# Designing a nanobody against RlpA

The target is RlpA, a probable endolytic peptidoglycan transglycosylase from Bacteroidota. The site is made mostly of loops, with an exposed tyrosine and several basic side chains.

Target, possibly a single domain: MKKFLYLFVTIIVFTSCGKYVTKTGKASYYSDNLRGNKTANGERYQPSEYTAAHKKLPFNTTVKVTNLNNNKTVTVRINDRGPYVSGRIIDLSKAAAKELGMLNSGVVNVKIKYKRKNQ

Starting nanobody: QVQLVESGGGLAQAGGSLRLSCAASGRTSSIVAMAWFRQPPGKEREFVAAGSWRGLSTYYADSVKGRFTISRDNAKNTVYLQMNSLKPEDTAVYYCAASLNDDTDREEDFDYWGQGTQVTVSS

Structure prediction before any mutation:
Amino acid sequence: MKKFLYLFVTIIVFTSCGKYVTKTGKASYYSDNLRGNKTANGERYQPSEYTAAHKKLPFNTTVKVTNLNNNKTVTVRINDRGPYVSGRIIDLSKAAAKELGMLNSGVVNVKIKYKRKNQ
Amino acid sequence: QVQLVESGGGLAQAGGSLRLSCAASGRTSSIVAMAWFRQPPGKEREFVAAGSWRGLSTYYADSVKGRFTISRDNAKNTVYLQMNSLKPEDTAVYYCAASLNDDTDREEDFDYWGQGTQVTVSS
Repeated sequence: MKKFLYLFVTIIVFTSCGKYVTKTGKASYYSDNLRGNKTANGERYQPSEYTAAHKKLPFNTTVKVTNLNNNKTVTVRINDRGPYVSGRIIDLSKAAAKELGMLNSGVVNVKIKYKRKNQ
Repeated sequence: QVQLVESGGGLAQAGGSLRLSCAASGRTSSIVAMAWFRQPPGKEREFVAAGSWRGLSTYYADSVKGRFTISRDNAKNTVYLQMNSLKPEDTAVYYCAASLNDDTDREEDFDYWGQGTQVTVSS
């Protein structure tokens, strides 16, 4: 009986998937009186859309936001610039803040996750 | 470089209103954020309000929230502070500040400062 050599191929897969960035900080949301005003990218603020302000991320970047107090999440699109105050990393549309369960508290600790562009 | 000039300060009665202006000149296209600070008599300078130069993001100190509103007129390169329901504790020298940095996480990151305008609120 011939025994065939069992070729043992160990494939080491380095899954260097697209690099994601995770940052923590505080989130707030826009006042209702800003409805219809122009954001930094020239769109008009619609409280019912899932949009946000970020200091540096390219416009139209998709960001996953997690409320660290209740673990609720929402995905938003960056269309504005700010906030420019210590400790705050993102300002959310009202719809996004409602989905995060943060309307009563106004300011919450969040984690944001987004795909890093070519760094 | 950016130069900032405040105006609109003066004497007000408690419950009254004032509107401060801060005119920016020079390389104003590089500004990312504007803020108002104040220094009450005998106290350290404290944050009042901030806003995005091009966007809608705003932030207020708790002591002025609901009473003060920051706004801007980009055609005039001017930022305003509308101060309503004034109280004697609002008495201070008010300073305008501008930041050119994308990473303005702290108030000391503001790069340019005006000379200040006095606001005095009597009871």

Structures and outcomes alike are computed, so each verdict reflects a prediction rather than an experiment. Numbering is sequential along each chain, and residues belong to the nanobody unless marked as the target's. Each round modifies the best design so far and is compared with it; substitutions are kept only where stated.

## CDR2 and its flanking loops

Problem 1. How does Ser52Asp + Leu56Asn fare?

Solution. It is strongly disfavored by the calculation, which finds no reliable pose. Ser52 normally hydrogen-bonds to the backbone of target Arg81, while Leu56 rests against target Leu34, Asn37, Lys38, Thr39 and Tyr45. Adding charge at the first position or polarity at the second may be responsible.

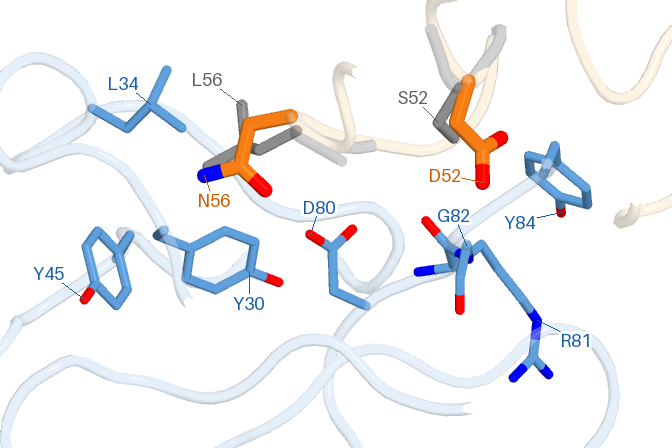
Ser52Asp + Leu56Asn on the earlier pose near target Leu34 and Arg81, with old side chains gray, new ones orange and target residues blue. Only one of the repeated predictions is pictured each time, with dashes for its possible hydrogen bonds; the discussion ignores those that don't recur across predictions.

Problem 2. What does Ala33Val + Ser52Leu do?

Solution. The variant is far less likely to bind, by the model, and cannot be placed confidently. Both original residues touch target Tyr84. Larger ones may crowd that ring, and leucine lacks serine's hydrogen-bonding hydroxyl.

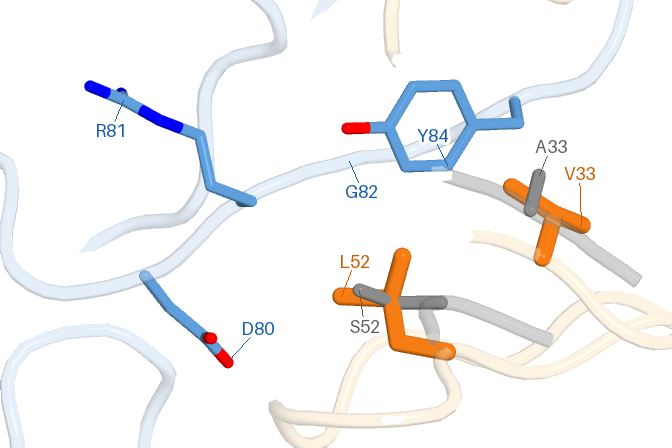
Ala33Val + Ser52Leu beside target Arg81 and Tyr84.

Problem 3. What follows from Leu56Pro + Tyr59Trp + Asp105Ala?

Solution. It is far inferior by the score, with an uncertain pose. Proline could disrupt Leu56's backbone hydrogen bond to target Asp80, tryptophan enlarges a ring lying against target Val85 and Arg88, and alanine cannot keep Asp105's salt bridge to target Lys55.

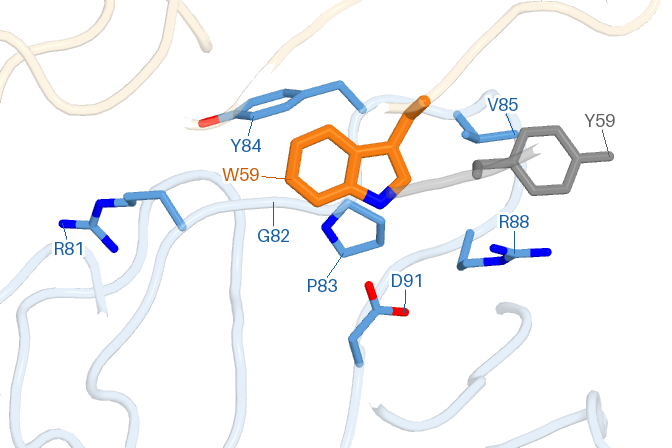
Tyr59Trp near target Val85 and Arg88.

Problem 4. How does Gly55Ser + Ser57Gly compare?

Solution. The calculation strongly disfavors it and settles on no pose. Gly55 grazes target Ala40, Asp80 and Arg81, where a side chain may not fit. Glycine at 57 also lacks the hydroxyl available to bond with target Asp91.

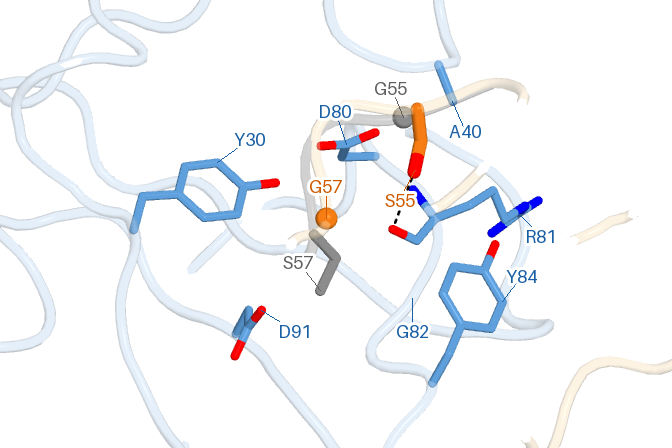
Gly55Ser + Ser57Gly near target Asp80 and Asp91.

Problem 5. What about Ser52Trp + Arg106Lys?

Solution. Binding is far less likely, by the model, and the pose is unreliable. Arg106 has no consistent target contact, so the likelier cause is tryptophan's bulk where serine meets target Arg81 and Tyr84.

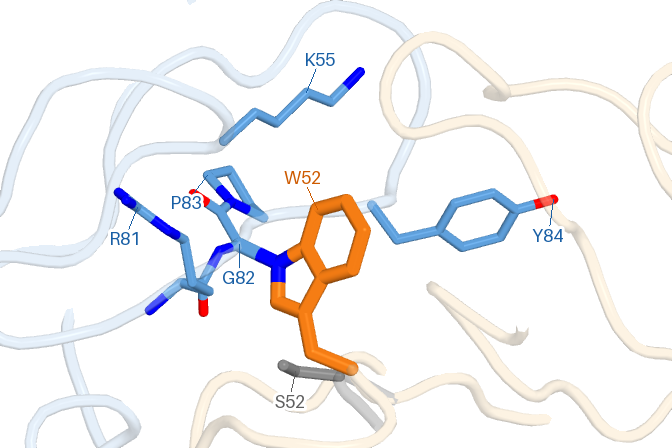
Ser52Trp beside target Arg81 and Tyr84.

Problem 6. How does Leu56Glu + Asp102Ser fare?

Solution. It is much inferior by the score and yields no trustworthy complex. Glutamate would put negative charge into leucine's packing site, near target Asp80, while serine removes an acid beside target Lys56. Either could be costly.

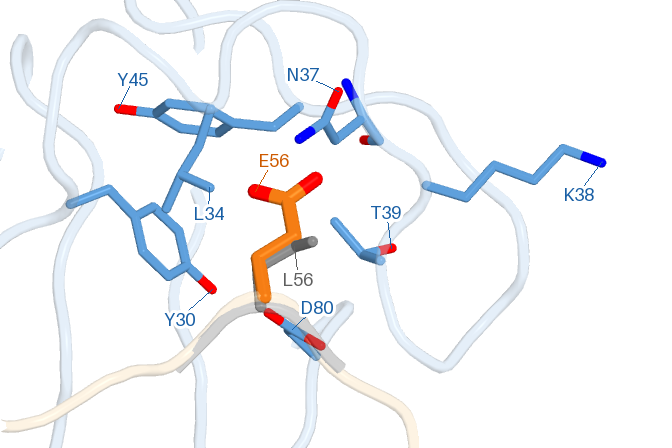
Leu56Glu on the earlier pose near target Leu34, Tyr45 and Asp80.

Problem 7. What does Ala33Leu + Gly55Asn + Phe110Met do?

Solution. It is heavily disfavored by the calculation, leaving its placement unresolved. Phe110 has no lasting target contact, which points tentatively to the enlargement of Ala33, beside target Tyr84, or Gly55, beside target Asp80.

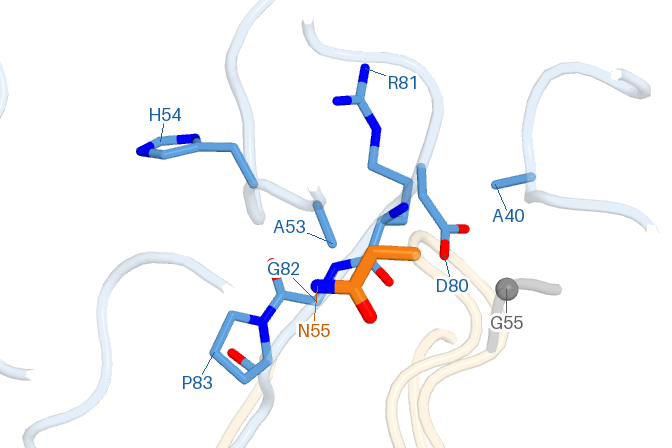
Gly55Asn on the earlier pose near target Ala40, Asp80 and Arg81.

## Around the target's lysines and Asp91

Problem 8. How does Val32Thr + Asp102Glu + Asp105Tyr compare?

Solution. It is inferior by the score. Thr32 loses most of valine's contact with target Tyr84, while Glu102 still touches target Lys56. Tyr105 lies against target Lys55, Tyr84 and Val85 but gives up the salt bridge. The new packing apparently fails to repay these losses.

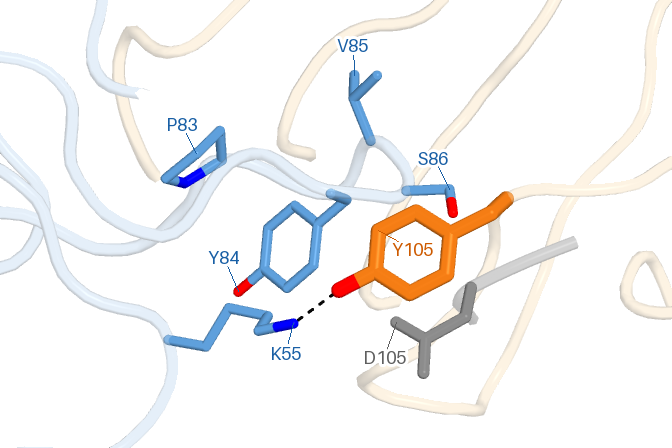
Asp105Tyr near target Lys55 and Tyr84, with the old binder laid onto the new pose.

Problem 9. What follows from Ser57Gln + Asp102Asn?

Solution. The variant is much less likely to bind, by the model, and has no dependable pose. Glutamine may be too long for serine's place by target Gly82 and Asp91, and asparagine removes a charge near target Lys56.

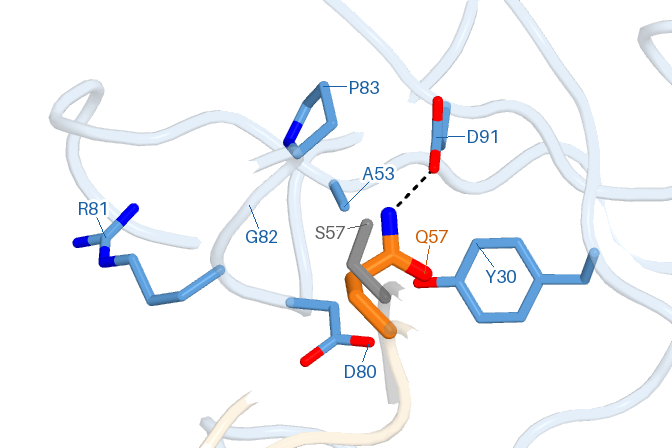
Ser57Gln near target Gly82 and Asp91.

Problem 10. What about Tyr59Asn + Glu107Pro?

Solution. It is favored by the calculation, and both substitutions are kept. Asn59 gives up tyrosine's contact with target Arg88, still touches target Val85, and hydrogen-bonds to target Ser28 and Asp91. Phe47 also reaches target Val85. These gains may explain the result, though Pro107, which like glutamate makes no consistent contact, could help by stiffening CDR3.

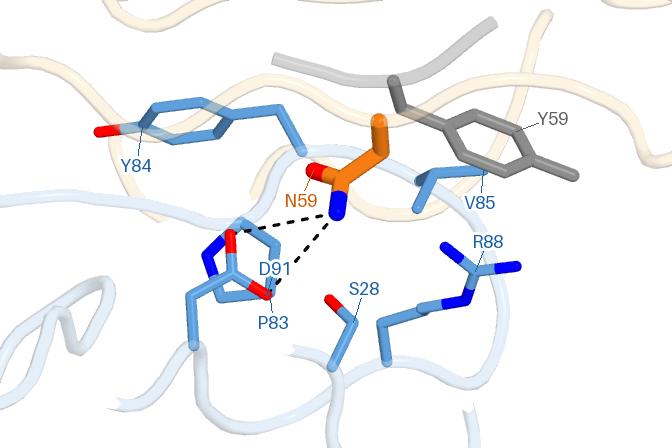
Tyr59Asn near target Ser28, Val85 and Asp91.

Problem 11. How does Gly55Pro + Asp102Thr fare?

Solution. It is far inferior by the score, and no convincing pose emerges. Proline may forbid the backbone shape that glycine adopts near target Thr39, Ala40 and Asp80. Threonine also removes the acid beside target Lys56.

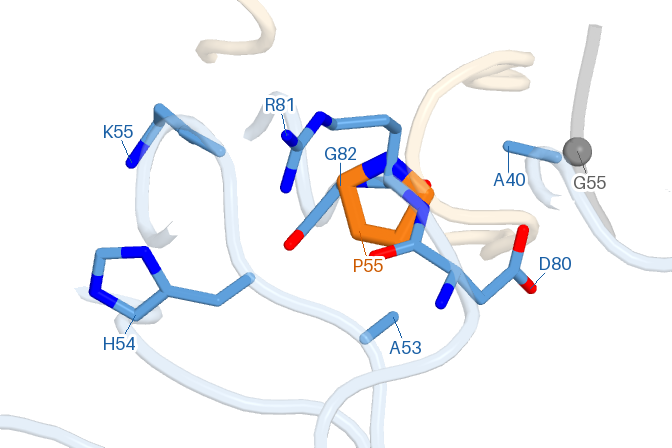
Gly55Pro on the earlier pose near target Ala40 and Asp80.

Problem 12. What does Ser57Val + Phe110Leu do?

Solution. It is about level by the score and is not kept. The pose shifts, and Val57 trades serine's hydrogen bond for wider packing against target Tyr30, Gly82, Pro83 and Asp91. Arg54 reaches target Ala40, Leu56 meets target Tyr30, and Asp103 pairs with target Lys55. Phe47 leaves target Val85, and position 110 loses its faint touch on target Tyr84. Gains and losses seem to cancel.

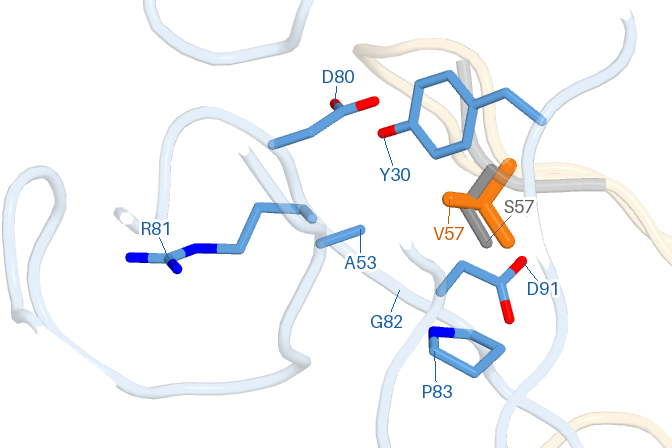
Ser57Val near target Tyr30, Pro83 and Asp91.

## CDR2 along the target's Tyr84 loop

Problem 13. How does Ala50Val + Thr58Ala + Asn59Tyr compare?

Solution. It is superior by the score, and all three substitutions carry forward. Local contacts hardly explain why: Val50 touches target Tyr84 less than alanine does, position 58 still grazes target Asp91, and Tyr59 regains target Arg88 but forfeits asparagine's hydrogen bonds. Phe47 also leaves target Val85. The benefit may lie in CDR3, where Asp102 gains a salt bridge to target Lys56, Thr104 hydrogen-bonds to the backbone of target Tyr84, and Asp105 meets target Val85.

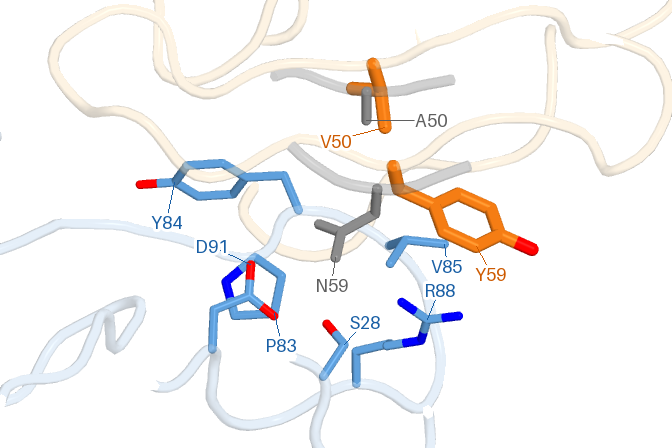
Ala50Val + Asn59Tyr near target Tyr84, Val85 and Arg88.

Problem 14. What follows from Ser57Trp + Ala58Val?

Solution. The calculation strongly disfavors it and cannot position it reliably. Ala58 only brushes target Asp91, so the likelier cause is tryptophan crowding serine's place beside target Gly82 and Asp91.

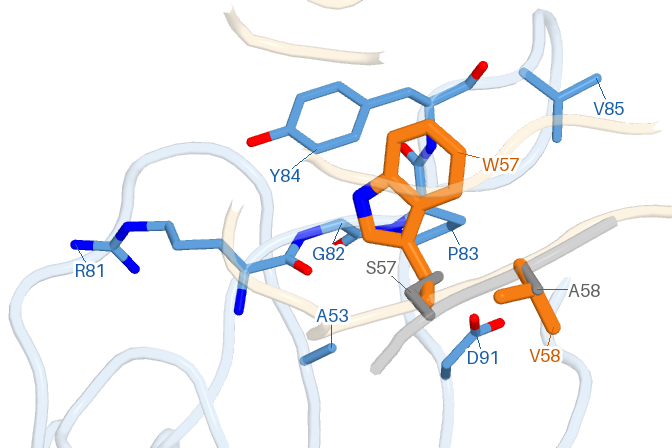
Ser57Trp + Ala58Val on the earlier pose near target Gly82 and Asp91.

Problem 15. What about Ser52Gln + Gly55Trp + Ser57Thr?

Solution. Binding is far less likely, by the model, with no credible pose. All three positions grow alongside target residues 80 to 82. Since valine, similar in shape to threonine, is tolerated at 57, the substitutions at 52 and 55 are the stronger suspects.

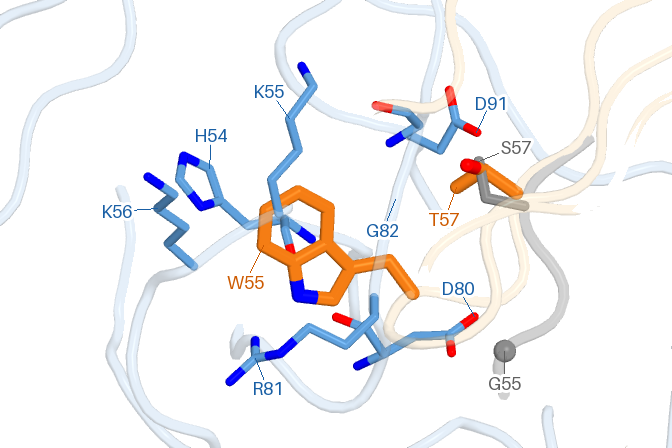
Gly55Trp + Ser57Thr on the earlier pose near target Arg81, Gly82 and Asp91.

Problem 16. How does Ala58Asp + Tyr59Gly fare?

Solution. It is more likely to bind, by the model, and both substitutions are kept. Position 58, previously just brushing target Asp91, makes a backbone hydrogen bond to target Arg88, whose charge may also suit aspartate. Gly59 retains only faint contact with target Val85 and Arg88. Val50 settles against target Tyr84, Asp103 packs against target Lys56, and Asp105 forms a salt bridge to target Lys55, while the CDR3 gains of round 13 disappear. Neither substitution can be credited alone.

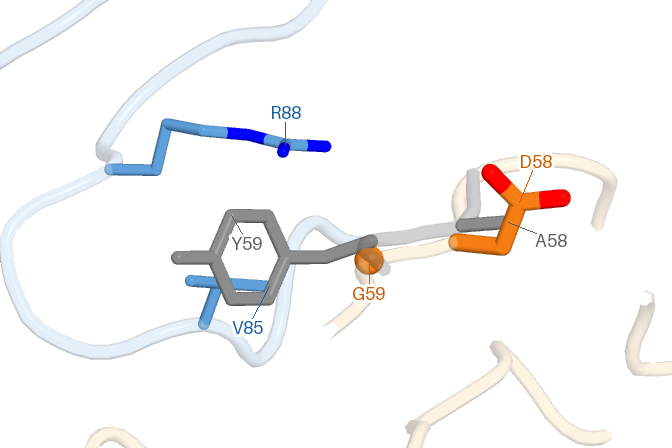
Ala58Asp + Tyr59Gly beside target Val85 and Arg88.

## The whole interface

The best design overall comes from round 16 and differs from the start by Ala50Val + Thr58Asp + Tyr59Gly + Glu107Pro. It is far superior to the start by the score, with a confidently predicted interface.

Final nanobody: QVQLVESGGGLAQAGGSLRLSCAASGRTSSIVAMAWFRQPPGKEREFVAVGSWRGLSDGYADSVKGRFTISRDNAKNTVYLQMNSLKPEDTAVYYCAASLNDDTDRPEDFDYWGQGTQVTVSS

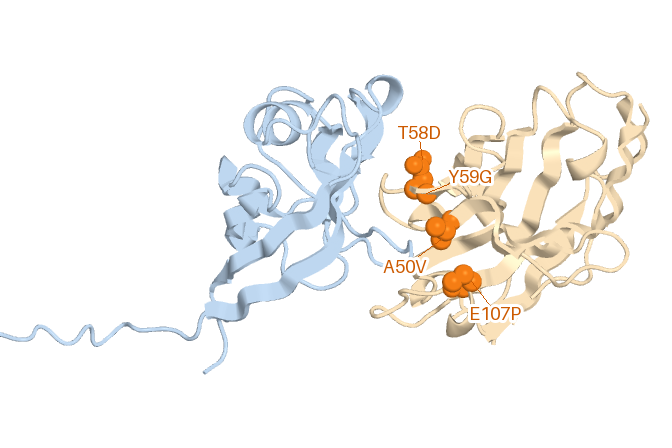
The final complex, with the target pale blue, the nanobody pale orange and side chains that differ from the start as orange spheres.

The predictions favor a compact CDR2: serine at 52 to bond with the backbone of target Arg81, glycine at 55, hydrophobic leucine at 56 against target Leu34 and its neighbors, and serine or valine at 57 near target Asp91. They also favor modest side chains around target Tyr84 (Val32, Ala33, Val50 and Thr104) and aspartates at 102, 103 and 105 facing target Lys55 and Lys56. Positions 58 and 59 accept varied chemistry, with aspartate and glycine the best pair tried.

Although the substitutions are tested only in combination, the predictions argue against bulk or charge at 52, any side chain at 55, polar residues or proline at 56, long or bulky residues at 57, and removing the acids that face the target's lysines.